Student: The target is eukaryotic 60S large subunit ribosomal protein L23.e (RPL23A).

Target sequence: MSKAAVGTKFRMTLALPVGAVMNCADNSGAKNLFVIAVHGIGARLNRLPAAAAGDMVVASVKKGKPELLMPAVVVRQRKPWRRRDGVFLYFEDNAGVIVNPKGEMKGSAITGPVAKECADIWPRIASNAGTVV

Starting binder: SGGVIKKMLEFLKEKLFEKRENLNPKIVGEALIEFFDYLKEEGYPEEYNEQRDETKENIEENPIVKILVEFFKRELQ

Computed backbone of the complex, before any changes:
């Protein structure tokens, strides 16, 4: 049993429910991603299935090459969230990037900023990010 | 865009319902593979065969399968 989640994790406001469409911020060829399912919602949270920046989801490509199911990580959210220092932030869009099971990006570059909460969790995304906010 | 995803969700709900209290990656992953086989028989794009093969190679550790287990535990309860 890990104690890492107690007292050290700051909860983000959830931004993307199942059924949401987000921009694909990588250069993989996908334009939009449709959220099918969100990782970590089940028994632990007992909440509506929705994702925040830094969460992994199962998505399908809505525009671009047709791929039915792929893992993706949310890098930006429009819904404002509060950081530990009391500042509220939001982005102008919802966006994600396609990853493989190891968390490596399918694309090689990210368009636009990446939330720090995402970059802290996903080293490969952080390394491809031009700007981390 | 939603047509194939809707078919998938309906297919999986039917296949998983009787096992819904004991869902695990093997059960959900095998049902998903059956759905990809259905798509192949129906003449859907060859791109889905690659996803089928990826699922079959590592059902227990596939993040898509793991996430779908959590999803269907919630959806079928």
């Amino acid at each position: 049993m890990s104690k890492a989640a107690v007292g050290t994790k700051f909860r983000m406001t959830l931004a993307l429910p199942v059924g949401a469409v987000m921009n694909c911020a990588d250069n993989s060829g996908a334009k939009n991603l449709f959220v099918i399912a969100v990782h970590g919602i089940g028994a632990r949270l007992n909440r509506l299935p929705a994702a925040a920046a830094g969460d992994m989801v199962v998505a399908s490509v809505k525009k671009g090459k047709p791929e039915l199911l792929m893992p993706a990580v949310v890098v930006r959210q429009r819904k404002p969230w509060r950081r530990r220092d009391g500042v509220f932030l939001y982005f102008e869009d919802n966006a994600g990037v396609i990853v493989n099971p190891k968390g490596e990006m399918k694309g090689s570059a990210i368009t636009g900023p990446v939330a720090k909460e995402c970059a802290d969790i996903w080293p490969r995304i952080a390394s491809n990010a031009g700007t981390v906010v | 865009s939603g047509g194939v995803i809707k078919k998938m969700l309906e297919f999986l709900k039917e296949k998983l319902f009787e096992k819904r209290e004991n869902l695990n990656p093997k059960i959900v992953g095998e049902a998903l593979i059956e759905f990809f086989d259905y798509l192949k028989e129906e003449g859907y794009p060859e791109e889905y065969n690659e996803q089928r093969d990826e699922t079959k190679e590592n059902i227990e550790e596939n993040p898509i399968v793991k996430i779908l287990v959590e999803f269907f535990k919630r959806e079928l309860q």

All structures and binding outcomes here are computed predictions, not measurements.

What do I64M and I67Y do in the binder?

Tutor: Both sit in helix 4, where I64 rests against target V58, L69, M70 and P71, and I67 against target A37, V38, H39, M56 and V58. The variant is predicted to weaken binding. It has no reliable pose, but longer side chains may fit this largely nonpolar surface poorly.

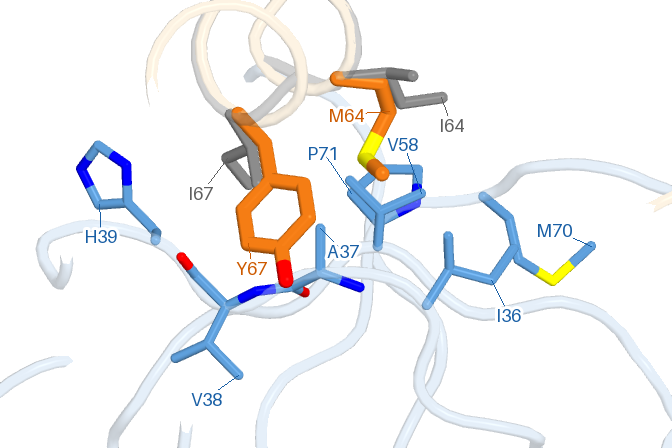
I67Y and I64M are overlaid on the parent's pose near target A37, H39, V58 and P71, with old side chains gray, new ones orange and target residues blue. Here and below, any dashes link polar atoms that lie close in one sampled model; the text goes by what most predictions agree on, which may be fewer bonds.

Student: What about I5T and L68F?

Tutor: In helix 1, I5 touches target F34, I36 and S60, while the binder's L68, in helix 4, grazes target A37. The pair is predicted to strengthen binding and becomes the parent. T5 hydrogen-bonds to target S60 and, through its own backbone, E67. F68 reaches target I36, A37, V58 and L69. The polar bonds, the ring's broader packing or both could be responsible.

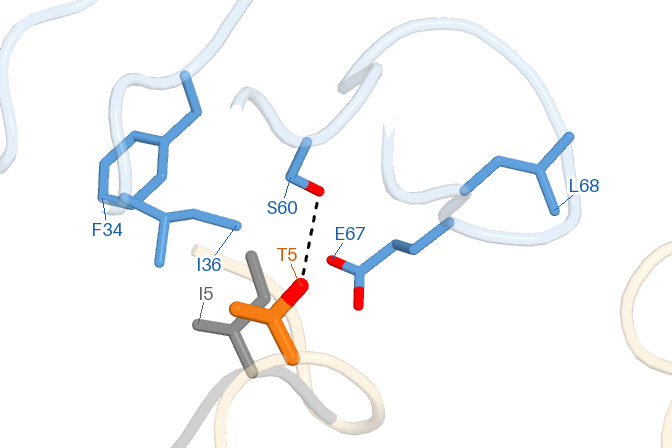
I5T is shown beside target F34, I36, S60 and E67.

Student: How do Q51E and P63R fare?

Tutor: Q51, in helix 3, touches target L68 and hydrogen-bonds to the backbone of target L69. P63, in helix 4, meets target M56, P71 and P101. These changes are predicted to destabilize the complex greatly. The binder's placement is uncertain, though putting charges against nonpolar groups may be costly.

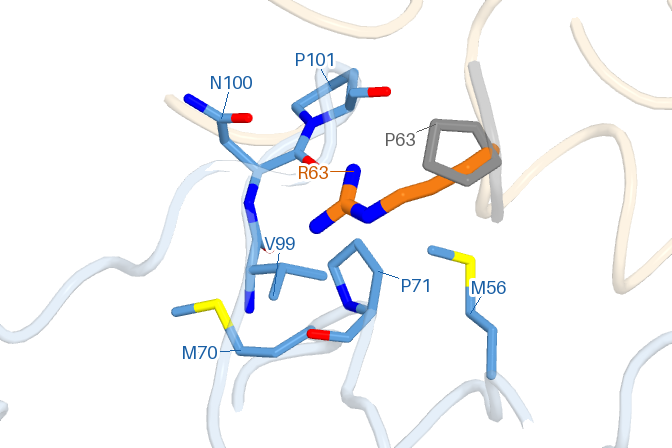
P63R is overlaid on the parent's pose near target M56, P71 and P101.

Student: And G2N with I64F?

Tutor: G2, in helix 1, has no lasting target contact, while I64 lies against target V58, L69 and P71. The variant is predicted to weaken binding sharply, with no dependable pose. As with methionine, position 64 may not accommodate the new shape.

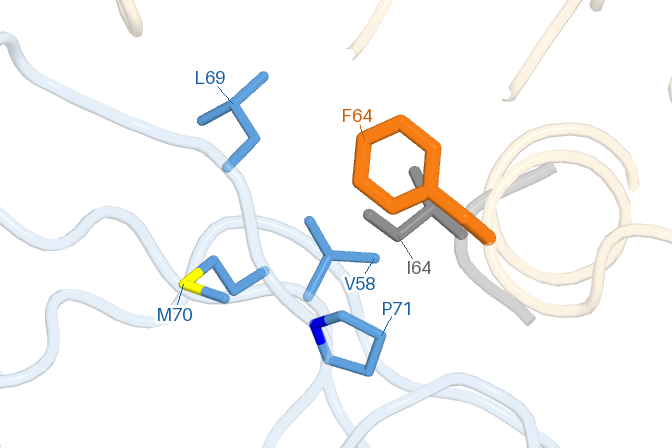
I64F appears with target V58, L69, M70 and P71.

Student: What happens with Q51I, P63W and I67Q?

Tutor: Q51 bonds to the target backbone at L69, P63 touches target P71 and P101, and I67 covers the target strands around A37 and V58. The trio is predicted to destabilize the complex severely. No new contacts can be trusted, but isoleucine cannot make glutamine's side-chain bond, and Q67 may be too polar for its patch.

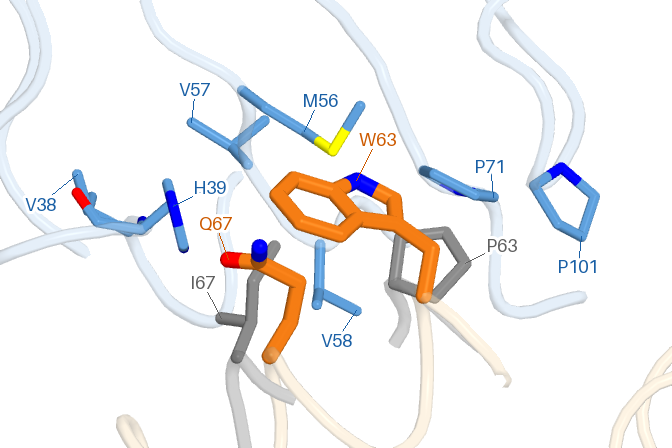
I67Q and P63W are overlaid on the parent's pose near target H39, M56, V58 and P101.

Student: What about F36S and P63A?

Tutor: F36, in helix 2, only brushes target L69, and P63 contacts target M56, P71 and P101. This variant is predicted to weaken binding greatly, leaving the pose unresolved. Smaller side chains might remove packing at the interface or within the binder.

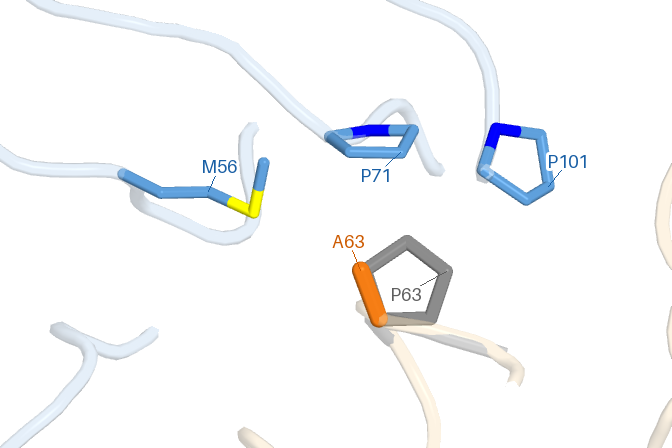
P63A is overlaid on the parent's pose beside target M56, P71 and P101.

Student: And E54V with F71R?

Tutor: E54, in helix 3, grazes target P101, and F71, in helix 4, leans on target A37. Together the changes are predicted to destabilize the complex substantially. Without a credible pose, the contacts offer no explanation.

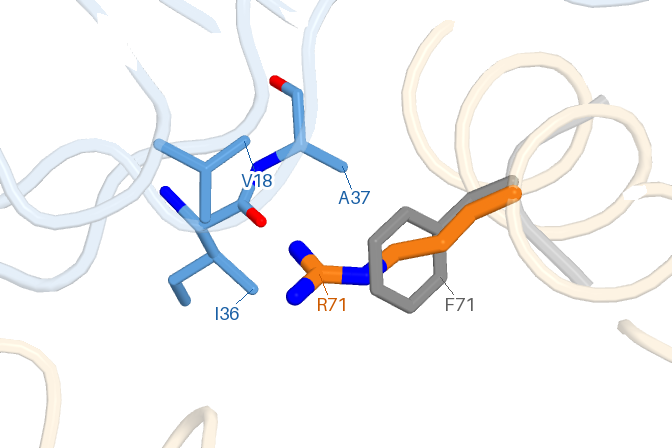
F71R is overlaid on the parent's pose near target V18, I36 and A37.

Student: What do E50K and Q51Y do?

Tutor: In helix 3, E50 has no steady partner, while Q51 engages target L68 and L69. The pair is predicted to strengthen binding greatly and is carried forward. K50 forms a salt bridge with target E67. Y51 hydrogen-bonds to that glutamate and the backbone of target L68, while lying against target L68 and L69. Complementary charge and a ring that both packs and bonds probably suit this loop, though their contributions cannot be separated.

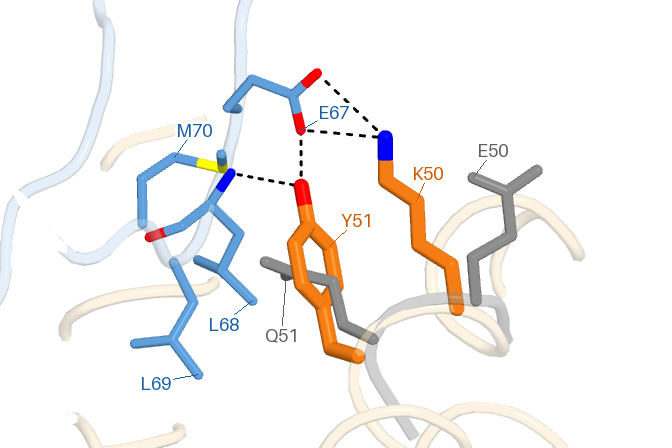
Q51Y and E50K are shown with target E67, L68 and L69.

Student: How about M8Q and I67T?

Tutor: M8, in helix 1, touches target L69, and I67 covers the patch around target V58. The changes are predicted to weaken binding sharply. No clear pose emerges, perhaps because both put polar groups where hydrophobic contact is needed.

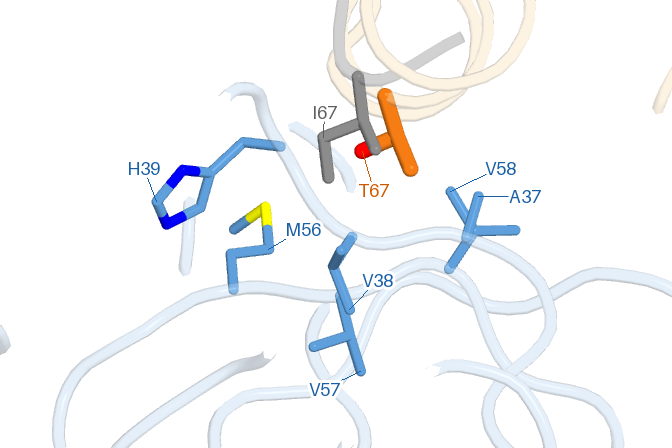
I67T is overlaid on the parent's pose near target A37, H39, M56 and V58.

Student: And P63I, I67W and R74L?

Tutor: Along helix 4, P63 and I67 share target M56, and R74 touches target P49. This combination is predicted to destabilize the complex greatly and cannot be placed reliably. Tryptophan may be too bulky at 67, but its effect is not isolated.

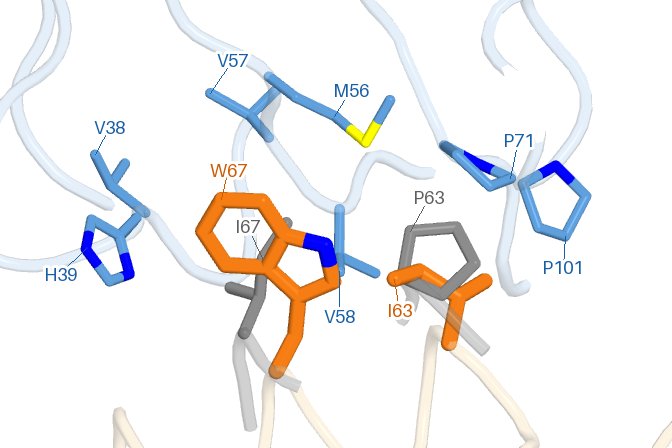
I67W and P63I appear with target H39, M56, V58 and P101.

Student: What about K7M and N24S?

Tutor: Neither K7, in helix 1, nor N24, in a loop, keeps contact with the target. Binding is predicted to stay about the same, so the parent is retained. The replacements also lack steady contacts, which probably explains the result.

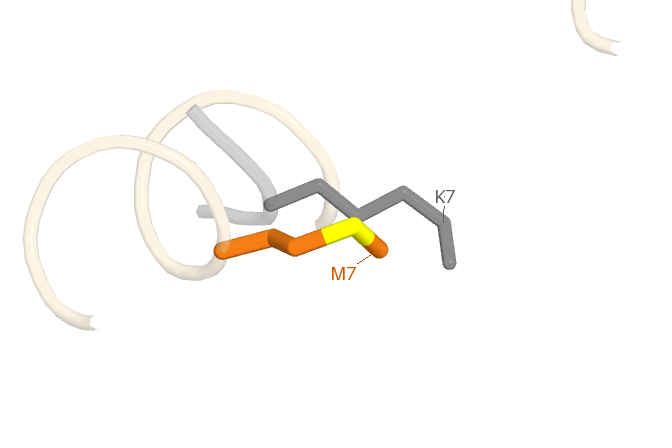
K7M is shown with no target residue close enough to draw.

Student: What do Y51Q and I67F do?

Tutor: Y51 holds the target loop from E67 to L69, and I67 sits on the target strands. The variant is predicted to weaken binding substantially, with no trustworthy pose. Losing tyrosine's contacts and crowding position 67 are both plausible causes.

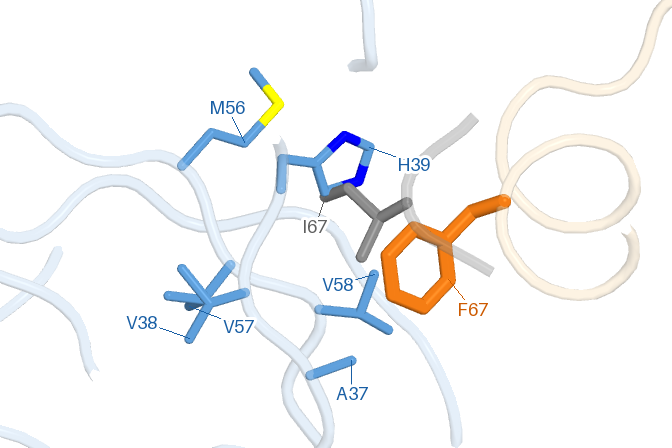
I67F is shown beside target A37, H39, M56 and V58.

Student: And I67F with F71Y and R74K?

Tutor: I67 occupies the same patch, F71 touches target V18 and A37, and R74 meets target P49. These changes are predicted to destabilize the complex severely, again leaving placement uncertain. The recurrence of I67F suggests, without proving, that a ring fits poorly there.

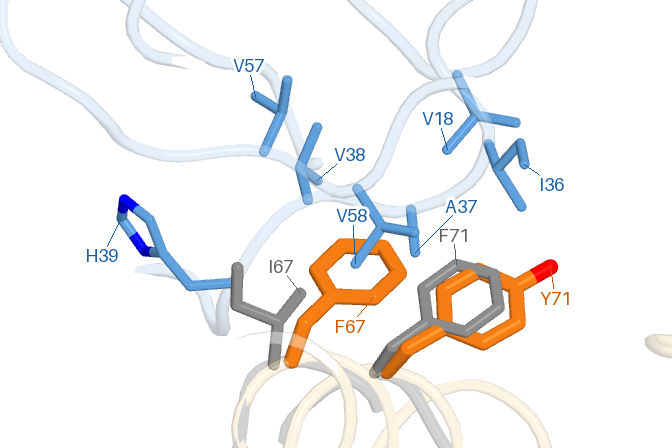
I67F and F71Y are overlaid on the parent's pose near target V18, A37 and V58.

Student: How do S1A and F36Y fare?

Tutor: S1, at the binder's tip, brushes target K62, and F36 now rests on target L68 and L69. The pair is predicted to weaken binding greatly. A1 grazes target S60 and V61, Y36 keeps only target L69, and binder Y51 loses its hydrogen bonds to the loop. The added hydroxyl may disturb the packing there.

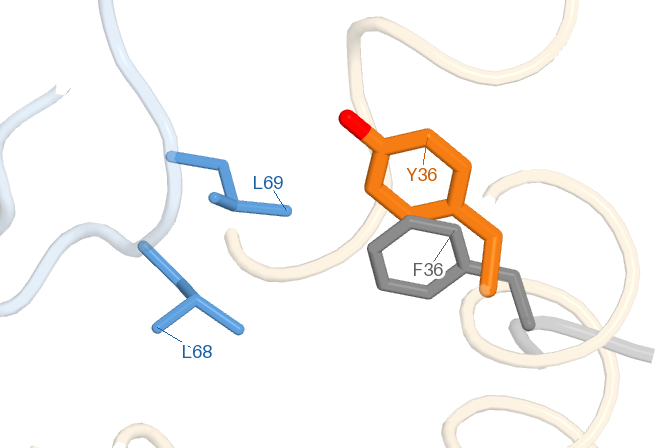
F36Y appears with target L68 and L69.

Student: What about N49S, P63L and F71K?

Tutor: N49, in helix 3, has no steady partner, P63 meets target M56, P71 and P101, and F71 touches target V18 and A37. The variant is predicted to stabilize the complex and becomes the parent. S49 remains unengaged, L63 keeps proline's partners, and K71 touches target A37 while hydrogen-bonding to the backbone of target I36. That bond or leucine's fit may help, so the earlier variants do not make positions 63 and 71 untouchable.

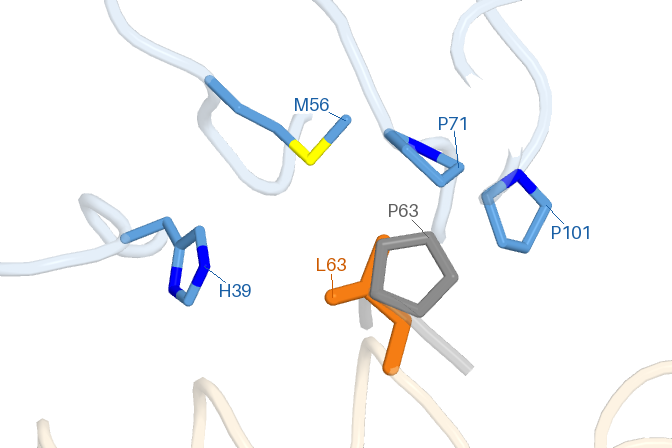
P63L is shown with target H39, M56, P71 and P101.

Student: And K50E with Y51M?

Tutor: K50 pairs with target E67, and Y51 bonds to the same loop. The changes are predicted to weaken binding sharply. M51 still touches target L68 and L69, but the salt bridge and hydrogen bonds disappear, suggesting that packing alone is insufficient here.

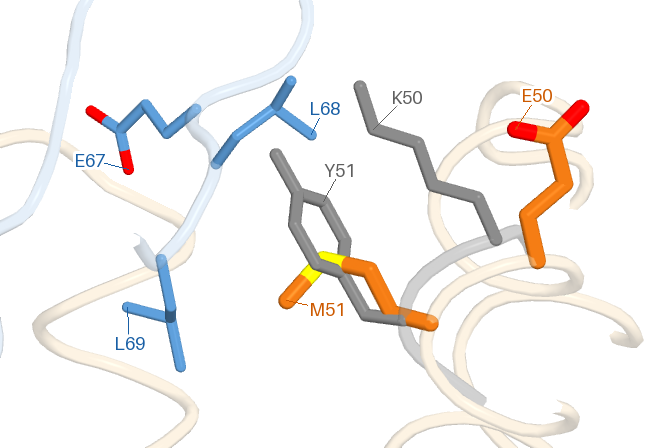
Y51M and K50E appear beside target E67, L68 and L69.

Student: What do K71V and R74K do?

Tutor: K71 bonds to the target backbone at I36, while R74 bonds to it at R47 and touches target I41 and P49. The pair is predicted to destabilize the complex greatly. Both replacements touch target I41, and K74 bonds to the target backbone at R44 and R47. These contacts apparently fail to make up for those lost with target I36, A37 and P49.

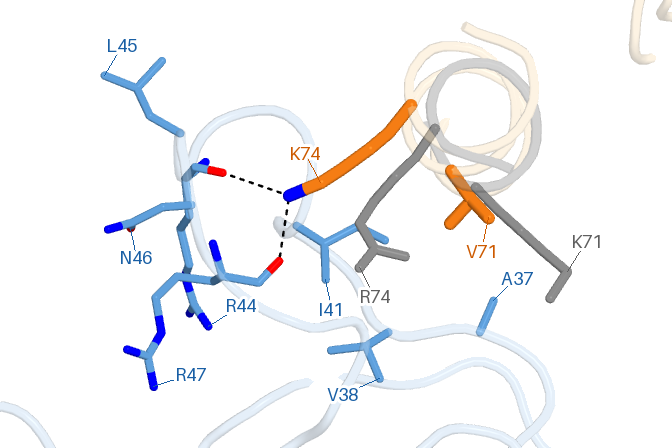
R74K and K71V are shown with target A37, I41, R44 and R47.

Student: Which design comes out best overall?

Tutor: The one carrying I5T, N49S, E50K, Q51Y, P63L, L68F and F71K. Together these are predicted to strengthen binding greatly over the start, with a confidently modelled interface.

Its sequence is: SGGVTKKMLEFLKEKLFEKRENLNPKIVGEALIEFFDYLKEEGYPEEYSKYRDETKENIEENLIVKIFVEKFKRELQ

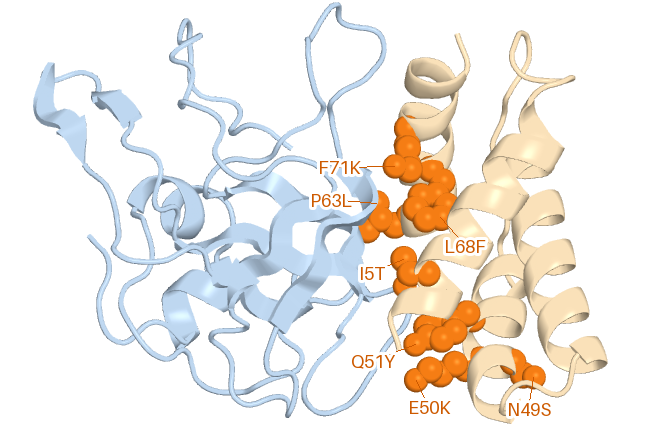
The whole final complex shows the target in pale blue and the binder in pale orange, with side chains that differ from the start as orange spheres.

Student: What does this target want from a binder?

Tutor: The predictions favor hydrophobic packing bordered by polar bonds. At the target's E67 to L69 loop, that means a positive K50, an aromatic, hydrogen-bonding Y51, and packing from binder V4, M8, F36 and Y48. Across the target's strands, they favor aliphatic L63, I64 and I67 beside aromatic F68. Around the edges, binder T5 bonds to target S60 and K62, while the long side chains of binder K71 and R74 reach the target backbone.

The predictions disfavor variants with larger residues at binder position 64, aromatic or polar ones at 67, serine or tyrosine at 36, or shorter side chains at both 71 and 74, as well as those losing the bonds from positions 50 and 51. Since every variant combines changes, each preference for a single position remains an inference.